# Side-chain swaps in a minibinder for bacteriophage 186 CII

The target was the CII protein of bacteriophage 186.

Target sequence: MNILDAAYNIGHSYPGGAKLLAQRLGINQAVFNSKLNPNTPTHHLTLDEAHRMGMLSNRSDILEAMADDMGYALVKLPAVNDDEDLSTAIRKDVGEFGRYMDLIDKTLANGAITQTERKYLEEEVIQVLARTQHLQALLSGLANKKASNK

Starting binder: PSRRERILRRIARILVPQLSALPAEEVERIFDENGGRAPPYFHRLLGDDEDYIRLIRRVPKYRSVLDQ

Predicted starting complex, target first:
């Protein structure tokens, strides 16, 4: 999905519709519709508008499209349990790592994989990376920084 | 190497220093929990990494993975 398609989907699936999202962005509705329409080359979303659309909708579709275009995997940082000890976090991450490697071996056991299987493996490795980023957040104390004001 | 393989290697490289900070008997218990399957996978991803080799040598039960 390209970036503008992602923005279109956010705008037109927003609760209350694109009208309400435009209102929250402070943009005239007709102007906003033009910004989302690939057939109106005279109108463009700004970076700030795209960012605010994602925040107001709690959707990452635009960010995902950007990451895919640039060859990056997008990983959402998990909520960090400050009470979990480091040894337990390591244990869970090693466990998830092992589970995923077994999944690879089982999926590849019969040779070539389907497109569906390949996509599933790509999605599942992101879950293991998220577990590892949870561990890194415990190490850095990042959970305490998430409580700070914007 | 595929994106998936790069991610897995990065995960393994993050885990090795953390495991190395634990007592050897704790590392052994962690590996045992997953049926001992993680050490061969670490070896496959990190076989020549000095920190990984040092870690595995501390855990006698799994030291033989280095012979693969």
């Amino acid at each position: 999905m390209n970036i503008l398609d992602a923005a279109y989907n956010i705008g037109h699936s927003y609760p209350g519709g694109a009208k309400l999202l435009a209102q929250r962005l402070g943009i005239n509705q007709a102007v906003f519709n033009s910004k989302l329409n690939p057939n109106t080359p005279t109108h463009h979303l700004t970076l700030d508008e795209a960012h605010r659309m994602g925040m107001l909708s709690n959707r990452s579709d635009i960010l995902e499209a950007m990451a895919d275009d640039m060859g990056y995997a997008l990983v959402k940082l998990p909520a960090v349990n400050d009470d979990e000890d480091l040894s337990t976090a390591i244990r869970k991450d090693v466990g998830e790592f092992g589970r995923y490697m077994d999944l690879i071996d089982k999926t590849l056991a019969n040779g070539a994989i389907t497109q569906t299987e390949r996509k599933y493996l790509e999605e599942e490795v992101i879950q293991v990376l998220a577990r590892t980023q949870h561990l890194q957040a415990l190490l850095s104390g990042l959970a305490n920084k998430k409580a700070s004001n914007k | 190497p595929s994106r998936r393989e790069r991610i897995l290697r990065r995960i393994a490289r993050i885990l090795v220093p953390q495991l190395s900070a634990l007592p050897a008997e704790e590392v052994e218990r962690i590996f045992d929990e997953n049926g001992g399957r993680a050490p061969p996978y670490f070896h496959r991803l990190l076989g020549d990494d000095e920190d990984y080799i040092r870690l595995i040598r501390r855990v006698p039960k799994y030291r033989s993975v280095l012979d693969q």

All structures and binding effects described here were computed, and none was measured.

## Helix 1 and its neighbours

Arg4Met/Gln18Glu was predicted to harm binding. In the binder's first helix, Arg4 had lain against target Tyr100, Ile104, Leu121 and Val125 and formed a salt bridge with Glu122. Met4 touched only Leu121 and Glu122. Further along, Glu18 placed a charge among target Ile90, Leu135 and Leu139. Either swap could have been costly, and the starting binder remained the working design.

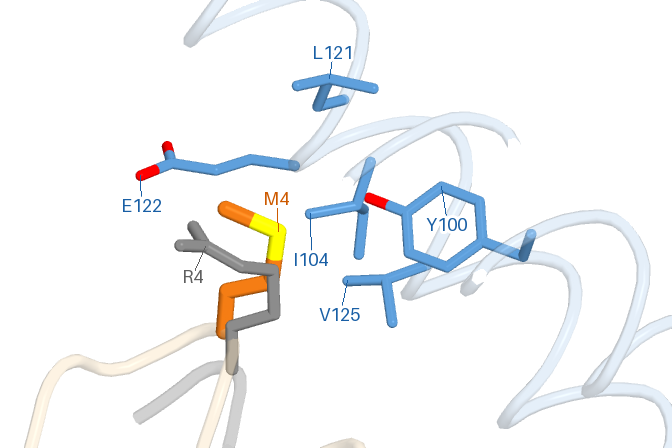
Arg4Met is shown beside target Tyr100, Ile104, Leu121, Glu122 and Val125, with the old side chain gray, the new one orange and target residues blue. The close-ups each come from a single predicted structure, whose polar contacts are dashed; the text counts only contacts that most of the models share.

Against the working design, Gln18Leu was predicted to leave binding about the same. Leucine kept glutamine's contacts with target Ile90 and Leu139 and added Leu135. Although it suited this hydrophobic patch, the extra packing brought no clear benefit, and the swap was set aside.

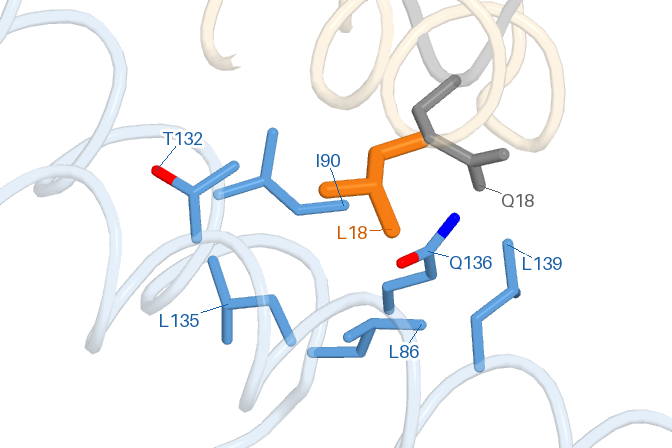
Gln18Leu is shown with target Ile90, Leu135 and Leu139.

Leu19Asn came out as probably far looser in binding. Leu19, near the end of helix 1, had rested on target Ile90 and Val94, and with asparagine the binder could not be placed reliably. A polar amide presumably made a poor substitute against these aliphatic side chains.

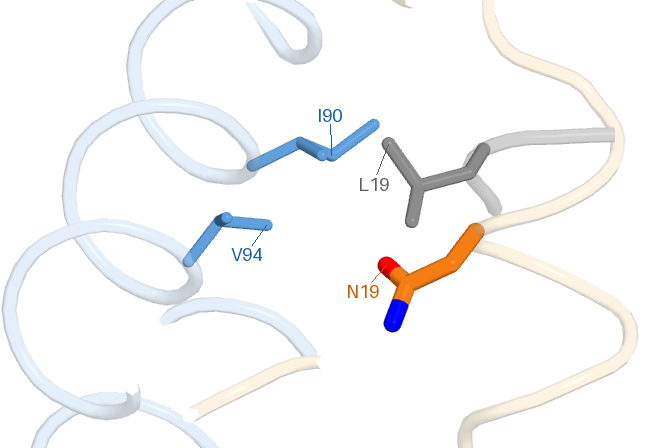
Leu19Asn is shown near target Ile90 and Val94, with the variant laid onto the earlier design's pose.

With Leu15Tyr/Glu33Lys, the complex was expected to form much less readily. Binder Leu15 had touched target Asp93 and Val94, while Glu33, in helix 2, had made a salt bridge with target Arg91. No dependable arrangement emerged for the variant. Crowding by tyrosine and repulsion between lysine and arginine were both plausible causes.

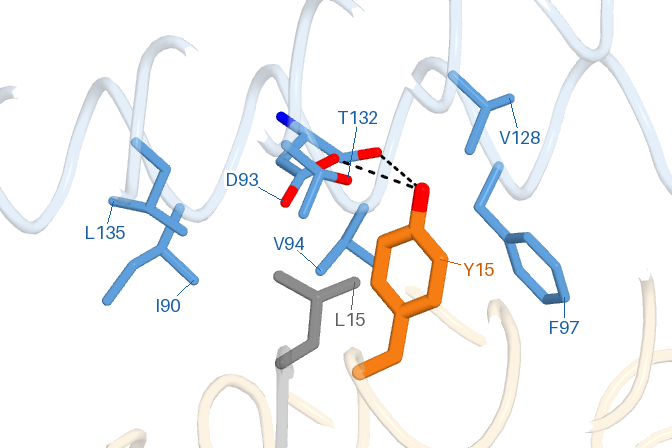
Leu15Tyr is shown among target Ile90, Asp93, Val94 and Phe97.

Ile11Trp/Phe42Met was likely to make binding much poorer. In the middle of helix 1, Ile11 had contacted target Val128 and Leu129. Tryptophan gave up Leu129, reached Phe97 and hydrogen-bonded to Asp93. In helix 3, Met42 lost the phenylalanine's contact with target Phe97. Binder residues 4, 8 and 15 also shed contacts, perhaps because the bulky indole disturbed their helix, though neither swap was tested alone.

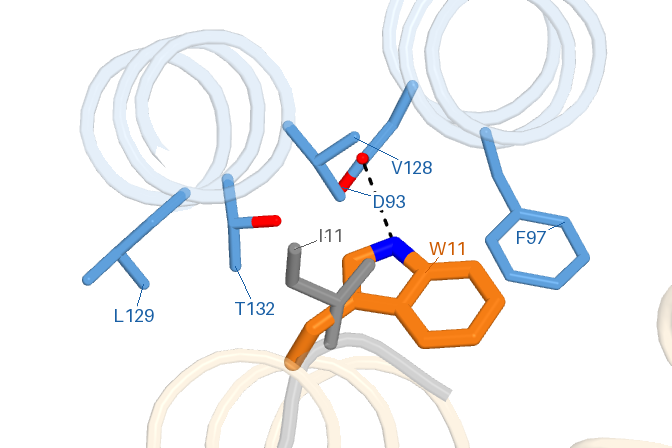
Ile11Trp is shown with target Asp93, Phe97, Val128 and Leu129.

## The surface around target Val94 and Phe97

Tyr41Glu was predicted to be inconsequential for binding and was not kept. In helix 3, glutamate retained the tyrosine's packing on target Phe97 and Met101 but lost its hydrogen bonds to Asp102 and Asp105. Binder Arg37 replaced Arg44 as the salt-bridge partner of Asp105, a rearrangement that may have cushioned the loss.

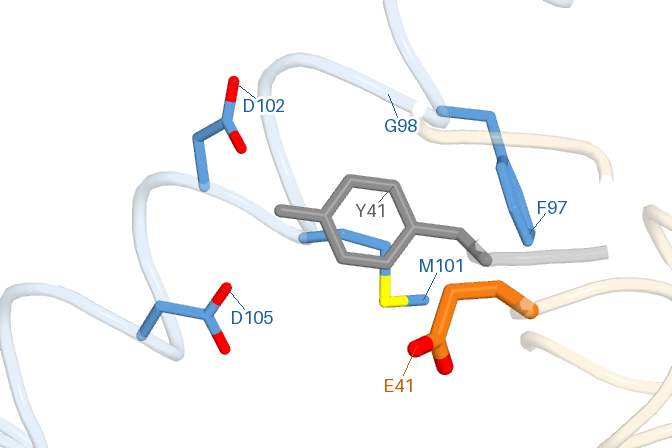
Tyr41Glu is shown with target Phe97, Met101, Asp102 and Asp105.

Relative to the working design, Gln18Val/Ile30Tyr gave a far poorer predicted binder. Ile30, in helix 2, had sat against target Arg91 and Val94, and the variant's position on the target was uncertain. Tyrosine may have been too large there, or valine, which is short and disfavours helices, may have served position 18 badly.

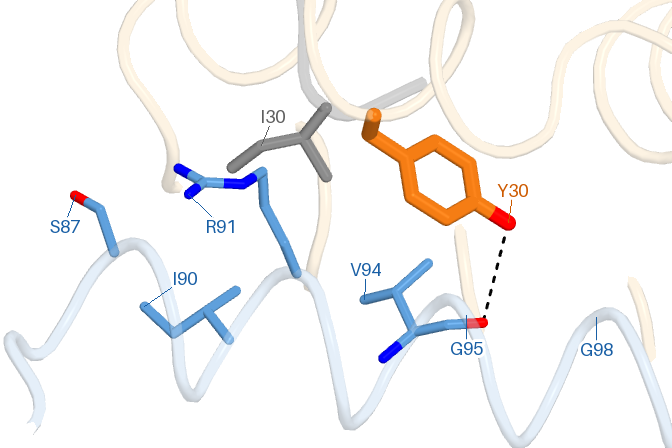
Ile30Tyr is shown near target Ile90, Arg91 and Val94.

Leu19Tyr/Glu33Gln probably loosened binding greatly, and again no trustworthy complex was obtained. The swaps put a large ring where leucine had met target Ile90 and Val94, and removed the charge that had paired with target Arg91. Together with Leu19Asn, this suggested a need for leucine's shape and hydrophobicity, although the lost salt bridge could also have contributed.

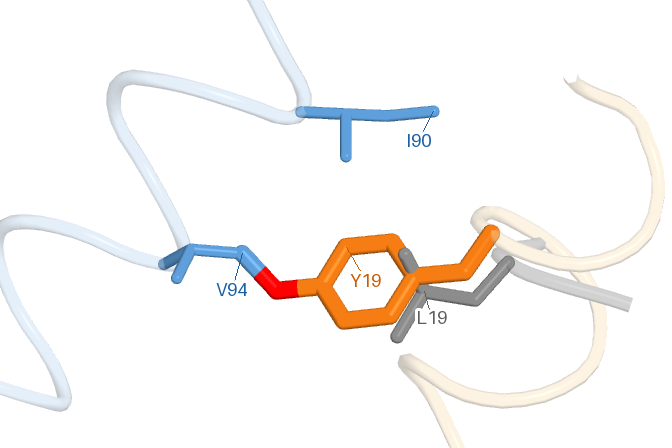
Leu19Tyr is shown beside target Ile90 and Val94.

## The two ends of helix 1

With Arg4Ile/Gln18Leu, the complex was expected to form more readily, and this variant became the working design. Ile4 gave up the salt bridge and the contact with target Val125 but packed on Tyr100, Ile104, Leu121 and Glu122. Leu18 again reached target Leu135, and binder Ile11 gained target Phe97 and Thr132. Since Gln18Leu alone had changed little, the gain appeared to require Ile4, alone or in partnership with Leu18. A compact hydrophobic side chain may have suited the largely nonpolar site better than arginine.

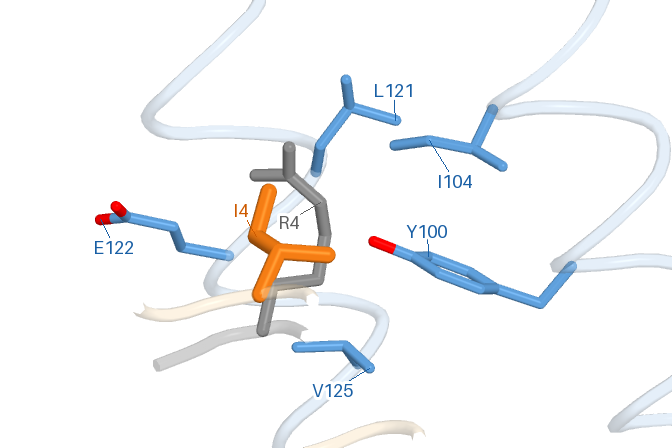
Arg4Ile is shown with target Tyr100, Ile104, Leu121 and Glu122.

After Ile7Gly/Leu22Thr, binding was likely to be much poorer. Glycine erased the packing of binder Ile7 on target Val125 and Leu129 and may also have destabilized helix 1. In the following loop, Leu22 had covered target Ser87 and Ile90, whereas threonine only grazed Ile90. Both swaps removed hydrophobic surface, so their shares of the loss were unknown.

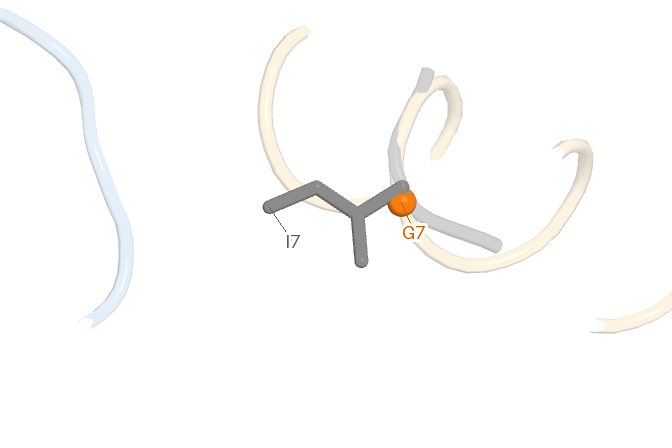
Ile7Gly is shown with the old binder laid onto the new pose and no target residue close enough to draw.

For binding to the target, Leu18Glu was predicted to be harmful. Glutamate still touched target Ile90 and Leu135 but lost Leu139, and binder Ile11 lost target Phe97 and Thr132. Glutamine and leucine had performed similarly here, so the likely problem was a charge in a hydrophobic patch. The same effect may have contributed in Arg4Met/Gln18Glu.

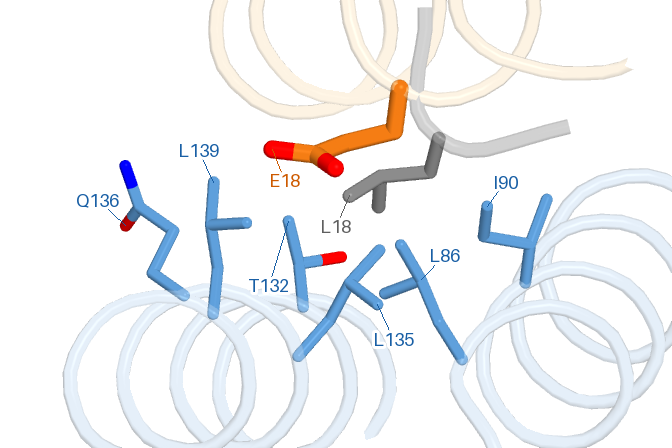
Leu18Glu is shown with target Ile90, Leu135 and Leu139.

## Helix 3 and the edges of the interface

Against the working design, Phe42Leu was predicted to give a better binder, and it was carried forward. Both side chains packed on target Phe97. Elsewhere, binder Asn34 gained a hydrogen bond to the backbone of target Arg91, but binder Leu8 lost Phe97 and Arg37 approached the similarly charged target Arg99. These mixed changes did not clearly explain the gain. Leucine may have let the helices settle better while keeping the contact that Met42 had lacked.

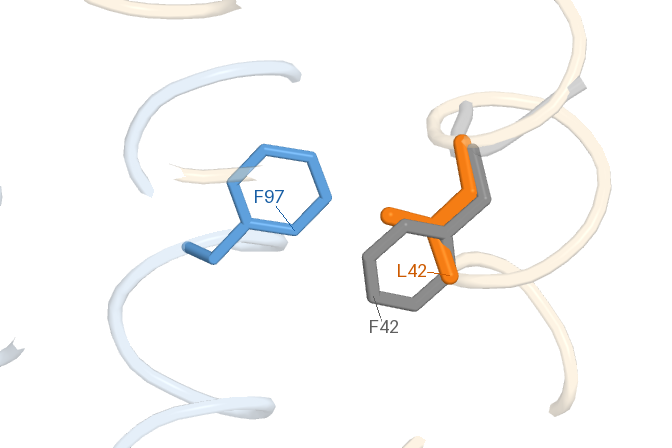
Phe42Leu is shown against target Phe97.

Tyr41Asp was probably indistinguishable in binding from the working design, which was retained. Tyrosine had covered target Phe97, Gly98, Met101 and Asp102, hydrogen-bonding to the last. Aspartate kept only Met101 and lay near the negative charge of Asp105. As with Tyr41Glu, binder Arg37 formed a salt bridge with Asp105 and may have compensated. A residue with extensive contacts had proved replaceable.

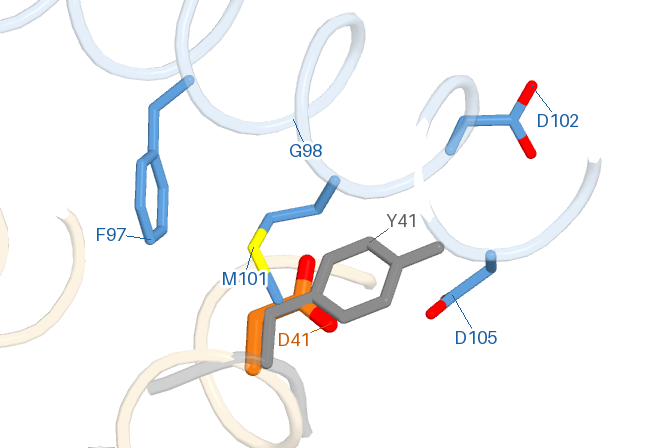
Tyr41Asp is shown with target Phe97, Met101, Asp102 and Asp105.

With Arg29Glu/Ala38Ile, the complex was expected to form less readily. In helix 2, Glu29 made a salt bridge with target Arg91, where arginine had lacked a lasting contact. In helix 3, Ala38 had brushed target Val94 and Phe97, but the larger isoleucine held neither. Binder Leu19 also lost target Ile90, and Leu15 lost Thr132. The new ion pair was not enough to make the combination favourable.

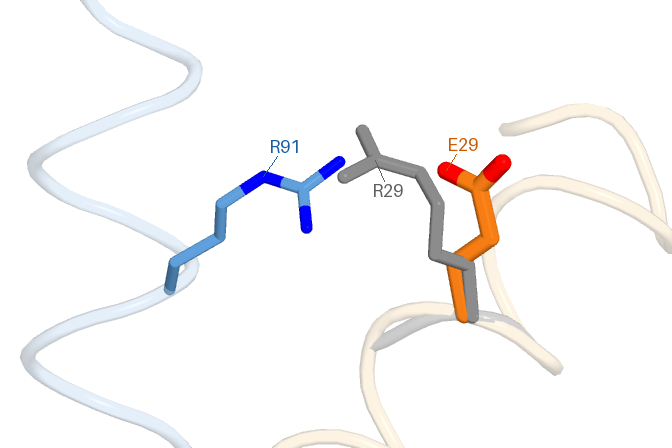
Arg29Glu is shown near target Arg91, with the old binder laid onto the new pose.

Pro1Met/Ala38Ile was likely to make binding poorer. Neither residue at the binder's N terminus engaged the target consistently, nor did Ile38. The same contacts of binder Leu15 and Leu19 disappeared as in the previous variant, suggesting that the shared isoleucine had shifted the packing.

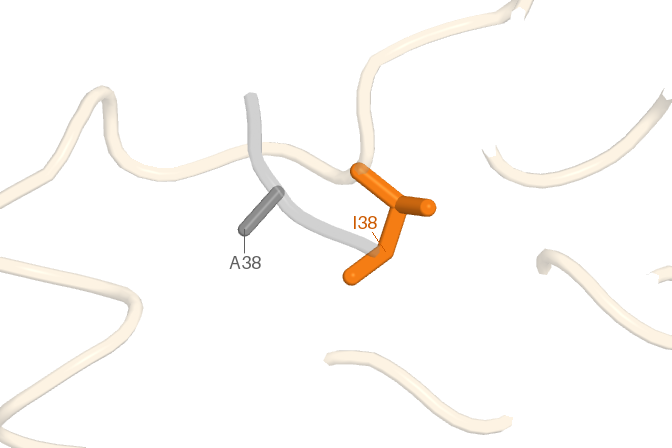
Ala38Ile is shown with the old binder laid onto the new pose and no target residue near enough to draw.

Pro1Met alone was predicted to be inconsequential and was not adopted. Methionine now touched target Ile113, but this contact from the chain's end apparently added little. The result pointed to Ala38Ile as the harmful part of the preceding pair, perhaps because a branched side chain crowded a space suited to alanine.

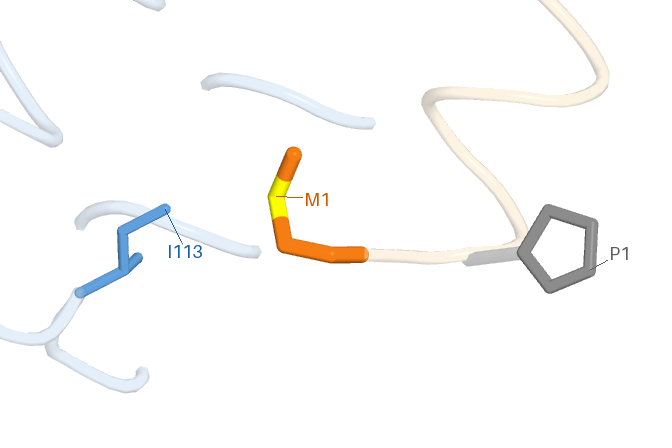
Pro1Met is shown near target Ile113, with the old binder laid onto the new pose.

Against the working design, Ile4Met/Arg44Tyr gave a poorer predicted binder. Met4 exchanged target Tyr100 for Ile104 while keeping Leu121 and Glu122. In helix 3, Tyr44 lost the arginine's salt bridge with target Asp105 and found no stable replacement. The swaps could not be separated, and that bridge had also vanished in Tyr41Glu without a clear penalty.

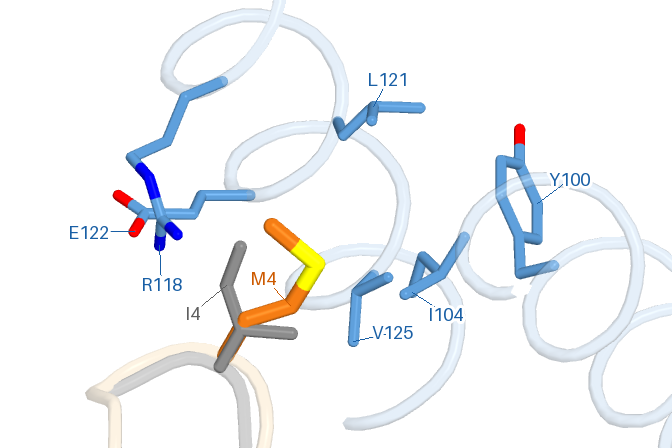
Ile4Met is shown with target Tyr100, Ile104, Leu121 and Glu122.

## What the target wants from a binder

The best design carried Arg4Ile/Gln18Leu/Phe42Leu. It had a confidently modelled interface and was predicted to bind far better than the starting binder.

Final binder: PSRIERILRRIARILVPLLSALPAEEVERIFDENGGRAPPYLHRLLGDDEDYIRLIRRVPKYRSVLDQ

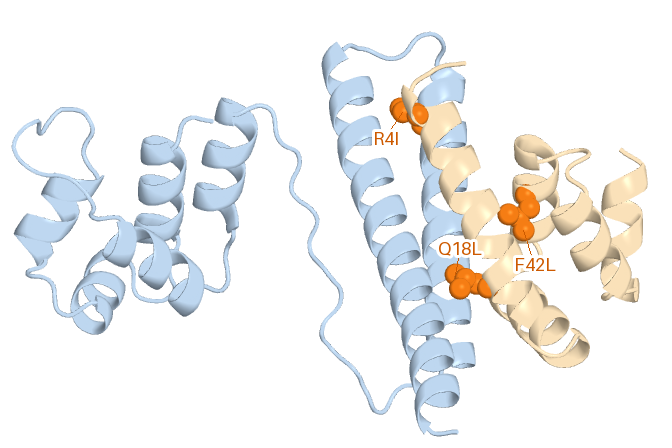
The final complex is shown with the target pale blue, the binder pale orange and the side chains changed by Arg4Ile/Gln18Leu/Phe42Leu as orange spheres.

The predictions favoured medium-sized aliphatic side chains against the target's hydrophobic helical surface. Binder Ile4 met target Tyr100 and Leu121, while Ile7, Leu8, Ile11 and Leu15 covered the patch containing Phe97, Val125, Leu129 and Thr132. Binder Leu18, Leu19, Leu22 and Ile30 gathered around target Ile90 and Val94, and leucine was preferred to phenylalanine at position 42, facing target Phe97.

At the rim, the favoured design paired binder Glu33 with target Arg91, and binder Arg37 and Arg44 with target Asp102 and Asp105, although no variant isolated these charges. Positions 1 and 41 tolerated the swaps tried.

The predictions argued against a negative charge at position 18, a small polar residue at 19 and, less directly, isoleucine at 38. They also cautioned against large aromatics at 11, 15, 19 and 30 and smaller residues at 7 and 22, though that evidence came only from paired swaps.